# Minibinder substitutions against PilT

The target is twitching motility protein PilT from Actinomycetes.

Target sequence: MERHDGGSNGRSSVAPDGPPGRPVAAPVGTLDVVVDPDLRLHLPPARRADRVQVRTTSTVTVGHVVQSLGVPLTEVGVLELDGVGVDPGTRAVGRRLVVTPVPHPQPVPTWPPRFVLDVHLGALARRLRLVGLDVAYERDADDDSLAAQALAGDRVLLTRDRELLRRRLLSVPPRHGAFVHATATDEQMVEVLRRFAPPLAPWTRCLRCGAQLEPAAKAELAHLLPAGTRRTYEEFARCTGCGRPFWRGAHSAGLEAVVRRAQEALHHM

Starting binder: MGMFDGEVSIVIEKNGQKAELYAWIDFDIEGNEEQHIEIKAESPDLITKEDFEEFFKRRKELKEELKKEREEFVKEMKEEQ

The two are predicted to dock like this:
Amino acid sequence: MERHDGGSNGRSSVAPDGPPGRPVAAPVGTLDVVVDPDLRLHLPPARRADRVQVRTTSTVTVGHVVQSLGVPLTEVGVLELDGVGVDPGTRAVGRRLVVTPVPHPQPVPTWPPRFVLDVHLGALARRLRLVGLDVAYERDADDDSLAAQALAGDRVLLTRDRELLRRRLLSVPPRHGAFVHATATDEQMVEVLRRFAPPLAPWTRCLRCGAQLEPAAKAELAHLLPAGTRRTYEEFARCTGCGRPFWRGAHSAGLEAVVRRAQEALHHM
Amino acid sequence: MGMFDGEVSIVIEKNGQKAELYAWIDFDIEGNEEQHIEIKAESPDLITKEDFEEFFKRRKELKEELKKEREEFVKEMKEEQ
Repeated sequence: MERHDGGSNGRSSVAPDGPPGRPVAAPVGTLDVVVDPDLRLHLPPARRADRVQVRTTSTVTVGHVVQSLGVPLTEVGVLELDGVGVDPGTRAVGRRLVVTPVPHPQPVPTWPPRFVLDVHLGALARRLRLVGLDVAYERDADDDSLAAQALAGDRVLLTRDRELLRRRLLSVPPRHGAFVHATATDEQMVEVLRRFAPPLAPWTRCLRCGAQLEPAAKAELAHLLPAGTRRTYEEFARCTGCGRPFWRGAHSAGLEAVVRRAQEALHHM
Repeated sequence: MGMFDGEVSIVIEKNGQKAELYAWIDFDIEGNEEQHIEIKAESPDLITKEDFEEFFKRRKELKEELKKEREEFVKEMKEEQ
């Protein structure tokens, strides 16, 4: 007399001699997780499929299941367990979990979106400042400081560190965290721009400190500029935060290409 | 953009995987150097010894160019006093 109730593949017609009393086993279930195509990049390569089977217990949560697959909860918009919308803290007792990404453009704590970047994203911080975004970045910030700047400062924390994004408050709407998938800096920039669809204001912020630039008359800057620069360039600005003069000199051609790429990325949305 | 700054970026792509060697260098008017290096790879084998050599060669060249720009600026300021 051996069978699986409800999902059983059993074949026994008659139990010979009644079974011994069965101990109560810990629940063991199989949950089919349907991960939206736009989130499958987070899955290990061996598990990148339209369905992933996960063994569960009665105590494991939906959020735990999703994160165990490699998907940060900051990237998740909707969780549906057996057709019902659920919170990540819901127990993963069911047959099918559908995981849908946050919408793009993503809702943000404030508009225009403001950012704080992980210490490993300094190149990206420079790119985003170039196109006019309000970006906090410090080379030596620790994880607690980054999370505090995100939550207290109403900034979206950008990082490639999944462990940092496990901080629950970063994934509670409005989300204060976002994963950056691309590796190359200009691809990271395009990824962020398409995700947040922010207004751009190229050449309006200091690349070093992020403060606004103000236009400055050439004469006001003359004591800070070489004679060749004064003769060659007519458009000057000064950083309102650090006071550095700005002009688009010999090394700016690559940055002009970055600005064009950023504008193009948003024109195709 | 700023007074004496520049960057170097080398992106490597093999079999759909990417790596980047990135550097940014900045000198203030007093000659204090600030620099930032980021090396990113989707797998450890993407960046060859030759790629590192090319990256650091280009970074060194950029650094020397920025130093010359600053030295010329300082000379011109002294001549205008």

All structures and binding outcomes here are computational predictions, not assay results.

## Step 1

Compared with the starting design, the first reference, the binder carrying glutamate 7 to valine shows a large loss of predicted affinity. Binder Glu7, on the first strand, forms salt bridges with target Arg126 and Arg127. The variant has no reliable docked position, plausibly because valine cannot pair with those positive charges.

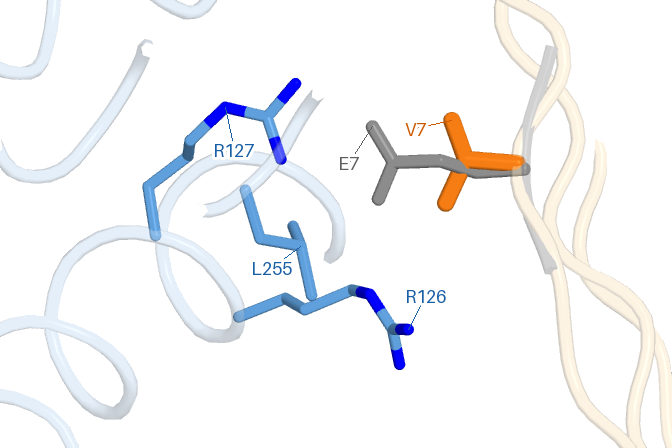
Glutamate 7 (gray) to valine (orange), overlaid on the reference pose, with target Arg126, Arg127 and Leu255 (blue). Throughout, dashed lines are the polar contacts of just the one model drawn; the discussion ignores those that don't recur across predictions.

## Step 2

For predicted binding, phenylalanine 27 to tyrosine is very harmful. Binder Phe27, on the second strand, only grazes target Arg244, yet adding a hydroxyl leaves the binder's placement uncertain. The contacts do not explain this.

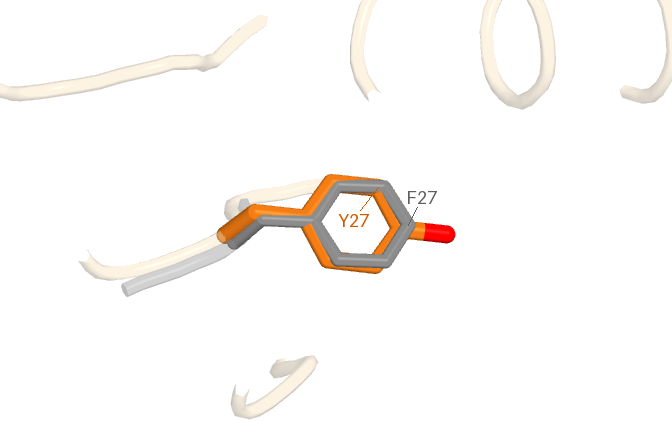
Phenylalanine 27 to tyrosine, overlaid on the reference pose, with no target residue near enough to draw.

## Step 3

As a result of glutamate 76 to isoleucine, predicted affinity is gained, and this variant becomes the reference. Glu76, on the binder's helix, hydrogen-bonds to the backbone of target Ala227, whereas isoleucine makes no persistent contact. No new interaction accounts for the gain, though a nonpolar side chain may suit the nearby target Leu225 and Pro226.

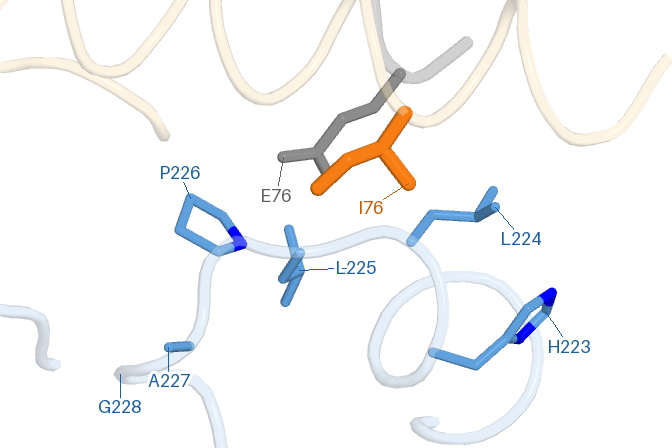
Glutamate 76 to isoleucine, beside target His223 through Gly228.

## Step 4

According to the model, glycine 2 to serine with glutamate 38 to alanine likely diminishes binding greatly. Binder Gly2, in a loop, only brushes target Pro245 and Phe246. Binder Glu38, on the third strand, rests against target Gly122 and Ala123 and hydrogen-bonds to their backbone. Alanine cannot make those bonds, which may be why no dependable complex emerges, although the serine could contribute.

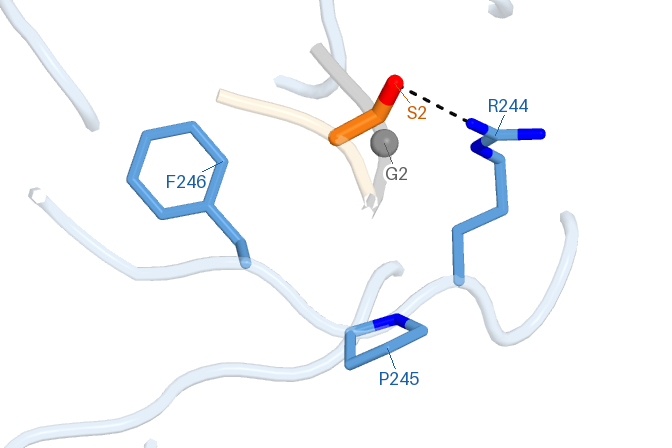
Glycine 2 to serine, near target Arg244, Pro245 and Phe246.

## Step 5

With aspartate 28 to glutamate and glutamate 38 to aspartate, computed affinity comes out behind the reference. Binder position 28 goes from skimming target Arg244 to packing and forming a salt bridge with target Arg208, and packing improves elsewhere. The shorter binder Asp38, however, loses the backbone bonds and barely reaches target His120. That loss probably outweighs the gains, suggesting that charge without reach is insufficient.

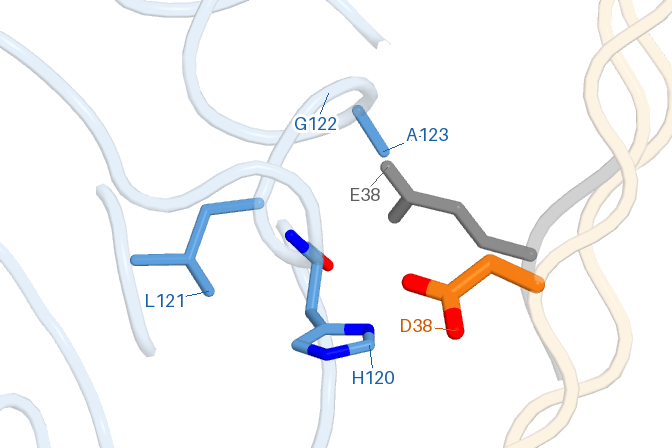
Glutamate 38 to aspartate, beside target His120 through Ala123.

## Step 6

Compared with the reference, the binder carrying histidine 36 to glutamine shows a loss of predicted affinity. Binder His36, on the third strand, lightly touches target Gly122, Ala123 and Tyr137. Glutamine hydrogen-bonds to target Tyr137 and the Val119 backbone. Elsewhere, the binder gains packing on target His223 and Leu224, while its Val11 leaves target Ala184. These mixed changes do not clearly explain the loss.

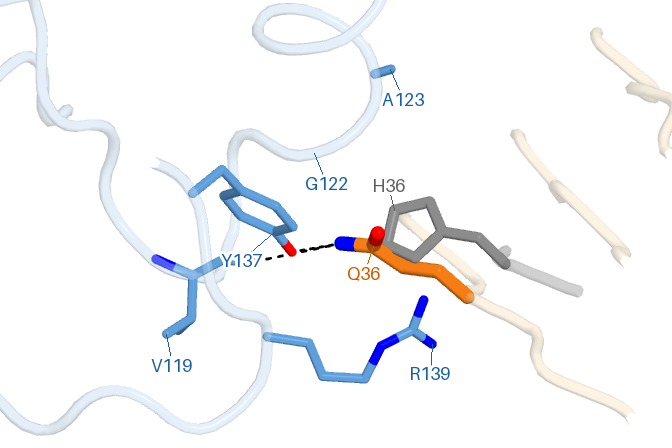
Histidine 36 to glutamine, among target Val119, Gly122, Ala123, Tyr137 and Arg139.

## Step 7

For modelled binding, valine 11 to leucine with glutamate 20 to arginine is very harmful. Binder Val11 sits against target Ala184, and binder Glu20 hydrogen-bonds to the side chain and backbone of target Thr185. The variant cannot be placed with confidence. Arginine cannot replace glutamate as an acceptor, and leucine may crowd the site, so either could be responsible.

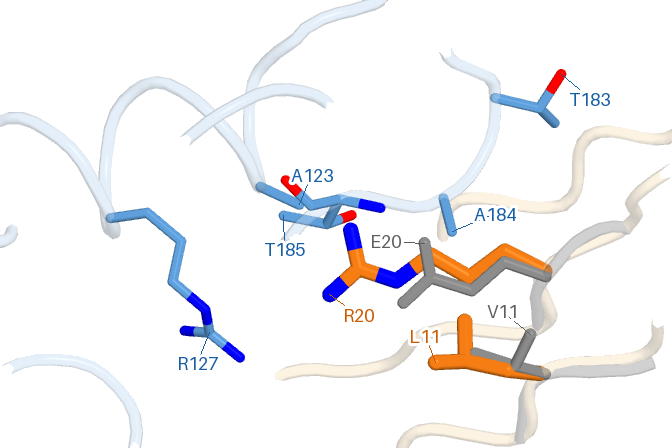
Valine 11 to leucine and glutamate 20 to arginine, overlaid on the reference pose near target Thr183, Ala184 and Thr185.

## Step 8

As a result of glutamate 38 to threonine, much predicted affinity is lost. No reliable pose remains, and here position 38 alone is responsible. Glutamate's carboxylate appears to cap exposed backbone amides at target Gly122 and Ala123, where a helix begins. Threonine is uncharged and probably too short to do so.

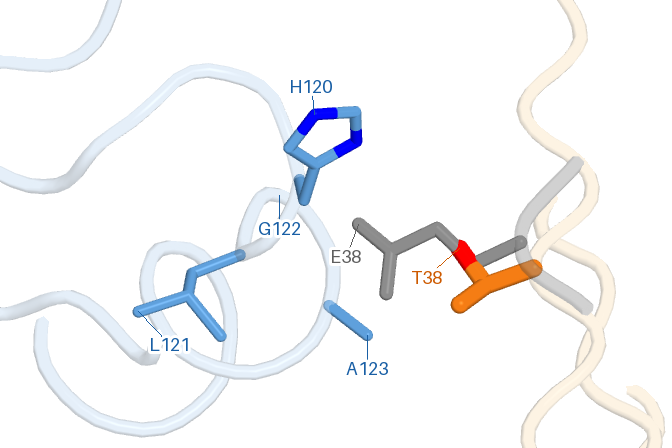
Glutamate 38 to threonine, beside target His120 through Ala123.

## Step 9

According to the model, lysine 18 to asparagine with isoleucine 76 to threonine likely has little effect on binding, and the reference stays. Binder Lys18 forms a salt bridge with target Glu187, while asparagine only grazes target Thr183. Binder Thr76, replacing an isoleucine without steady contacts, just brushes target Ala227 and Arg230. The salt bridge seems dispensable, unless the substitutions offset each other.

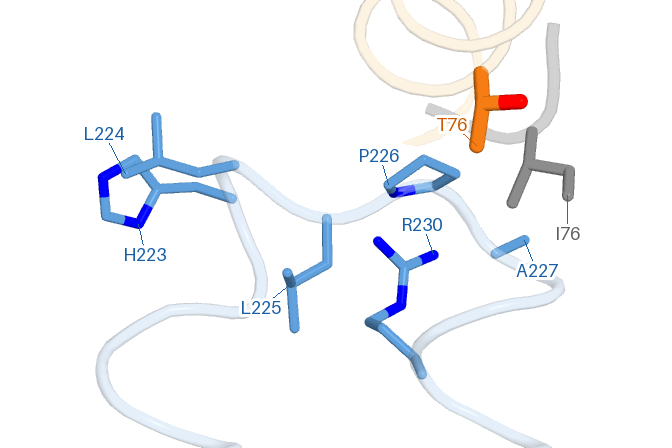
Isoleucine 76 to threonine, near target His223 through Ala227 and Arg230.

## Step 10

With glutamate 38 to glycine and glutamate 42 to leucine, computed affinity comes out far behind the reference. Glycine removes the side chain that reaches target Gly122 and Ala123, and leucine cannot keep the hydrogen bond from binder loop residue Glu42 to target Thr183. No convincing complex results. The other position 38 variants suggest that glycine could suffice for this, leaving leucine's effect unknown.

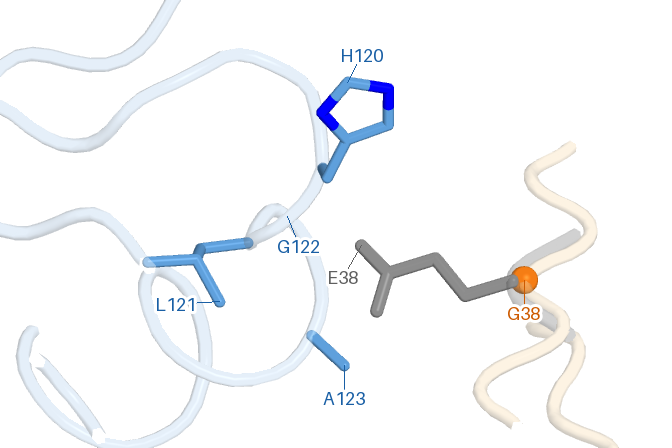
Glutamate 38 to glycine, overlaid on the reference pose beside target His120 through Ala123.

## Step 11

Compared with the reference, the binder carrying glutamate 7 to methionine and lysine 40 to tyrosine shows a large loss of predicted affinity. Binder Glu7 pairs with target Arg126 and Arg127, and binder Lys40 hydrogen-bonds to target Thr185 and the Thr183 backbone. As in step 1, docking becomes uncertain with position 7 uncharged, though the bulky tyrosine may share the blame.

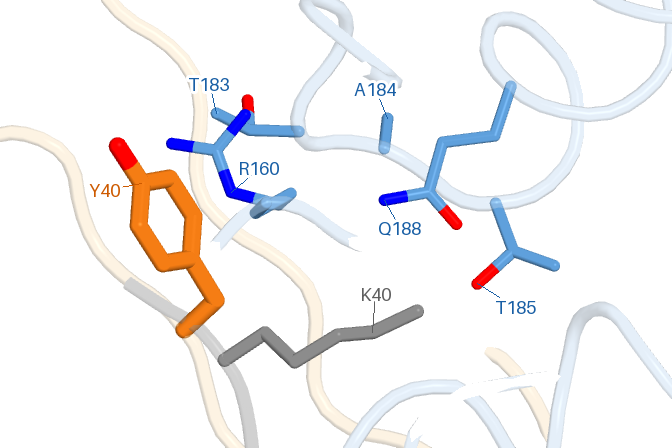
Lysine 40 to tyrosine, near target Arg160, Thr183, Thr185 and Gln188.

## Step 12

For predicted binding, glutamate 34 to arginine is very harmful. Binder Glu34, on the third strand, forms a salt bridge with target Arg208. The variant docks differently, with its arginine barely meeting target Thr232 and Tyr233. Repulsion between like charges plausibly disfavors the original arrangement.

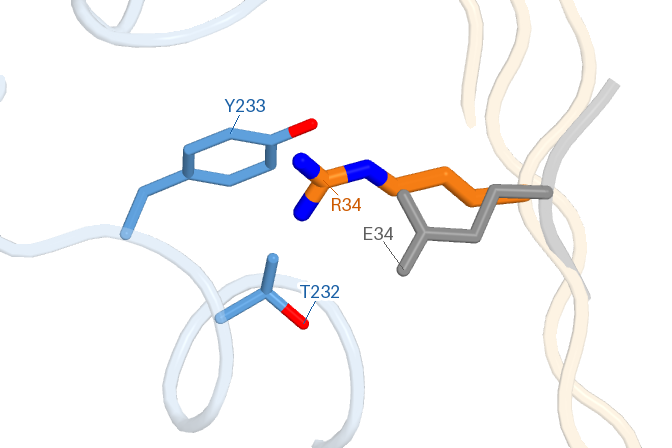
Glutamate 34 to arginine, with the reference binder overlaid on the new pose near target Thr232 and Tyr233.

## Step 13

As a result of methionine 3 to alanine and histidine 36 to glutamine, predicted affinity is gained, and both enter the reference. Binder Ala3 lies against target Trp247, as methionine does. Binder Gln36 replaces histidine's faint contacts with hydrogen bonds to target Arg126 and Tyr137 and packing against Arg139. Binder Asp5 and Glu7 lose their salt bridges to target Arg126.

Glutamine alone is unfavorable on the same reference in step 6, so alanine makes the difference in this pairing. Its smaller size may let the binder settle where glutamine finds better partners.

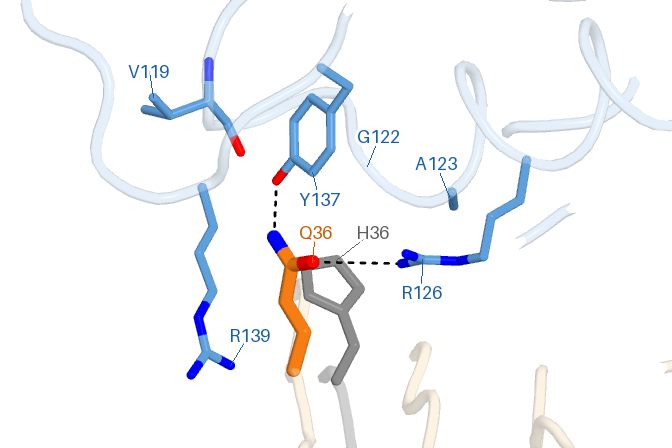
Histidine 36 to glutamine, with target residues including Arg126, Tyr137 and Arg139.

## Step 14

According to the model, glutamine 36 to tyrosine with isoleucine 76 to glutamate likely diminishes binding. Binder Tyr36 trades hydrogen bonds with target Arg126 and Tyr137 for bonds to the His120 and Gly122 backbone, and binder Glu38 loses its packing, perhaps through crowding. Binder Ile76 now rests on target Pro226, and glutamate keeps that contact while bonding to the target Ala227 backbone. Since this reverses step 3, both substitutions may contribute.

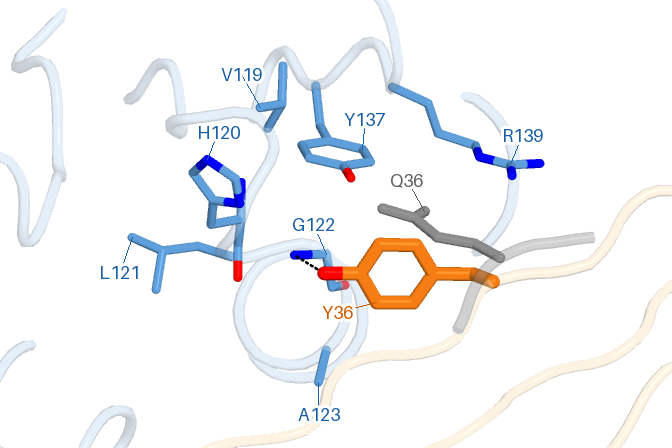
Glutamine 36 to tyrosine, near target Val119 through Ala123, Tyr137 and Arg139.

## Step 15

With aspartate 5 to glutamate and lysine 40 to leucine, computed affinity comes out ahead of the reference, and both are carried forward. Binder position 5 goes from no stable contact to glancing ones. Binder Leu40 gives up lysine's hydrogen bonds and packs against target Arg160 and Thr183, while binder Met1 gains contact with target Leu207 and Leu255. Removing a positive charge near an arginine may help, but neither substitution is tested alone.

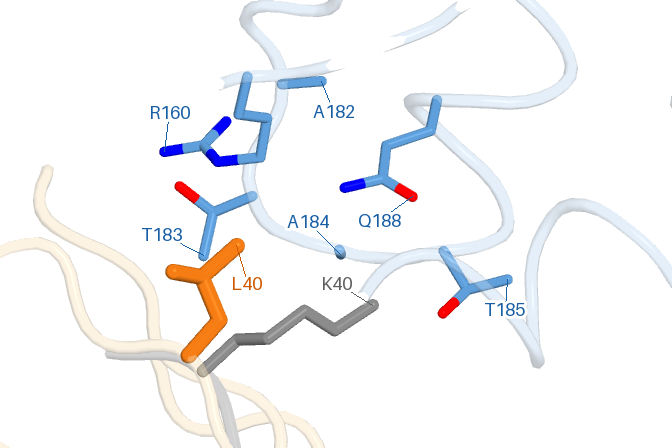
Lysine 40 to leucine, near target Arg160, Ala182 through Thr185 and Gln188.

## Step 16

Compared with the reference, the binder carrying tryptophan 24 to glutamate and methionine 77 to valine shows a large loss of predicted affinity. Binder Trp24, on the second strand, lies against target Arg126 and Arg208, whereas glutamate hardly reaches Arg126. Binder Tyr22 and Gln36 lose their hydrogen bonds to that arginine, and new salt bridges from binder Glu5 and Glu7 do not compensate. Position 77 makes only marginal contact either way, so the lost aromatic ring is the likelier cause.

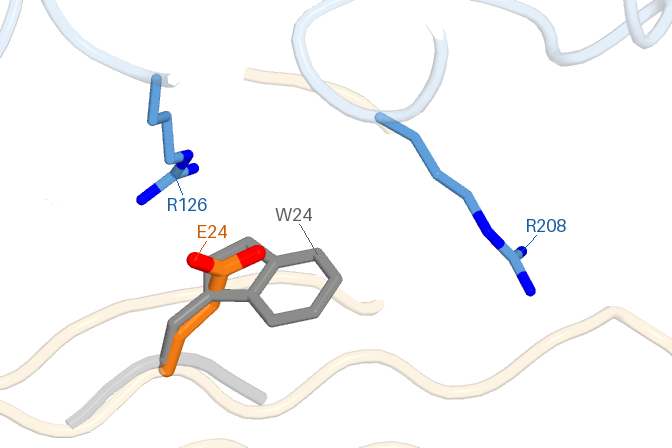
Tryptophan 24 to glutamate, with target Arg126 and Arg208.

## The final design

The best design comes from step 15 and is predicted to bind far better than the start. It carries methionine 3 to alanine, aspartate 5 to glutamate, histidine 36 to glutamine, lysine 40 to leucine and glutamate 76 to isoleucine.

Final binder: MGAFEGEVSIVIEKNGQKAELYAWIDFDIEGNEEQQIEILAESPDLITKEDFEEFFKRRKELKEELKKEREEFVKIMKEEQ

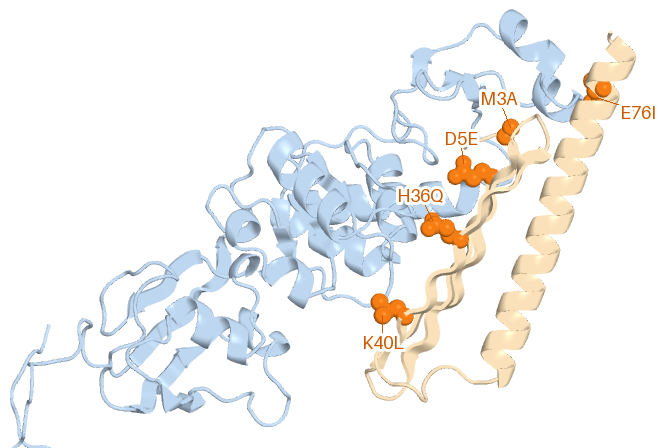
The final complex, with the target pale blue, the binder pale orange and side chains that differ from the start as orange spheres.

## What PilT wants from a binder

The predictions favor acidic strands facing the target's arginines, with binder Glu7 at target Arg127 and binder Glu34 at target Arg208. They also favor a full-length glutamate at binder position 38, reaching the backbone of target Gly122 and Ala123. Paired substitutions give less certain support to aromatic binder Trp24 against target Arg126 and Arg208, and to binder Glu20 as an acceptor for target Thr185. Binder Tyr22, Asp26 and Phe73 also sit in the modelled interface but are untested.

Around this core, the predictions favor nonpolar binder Ile76 near target Pro226, Leu40 together with Glu5, and polar Gln36 when accompanied by the small Ala3. They argue against shortening binder Glu38, neutralizing Glu7, reversing the charge of Glu34 or adding a hydroxyl to Phe27. Extra polar contacts alone are a poor guide, since several variants gain them and still lose predicted affinity.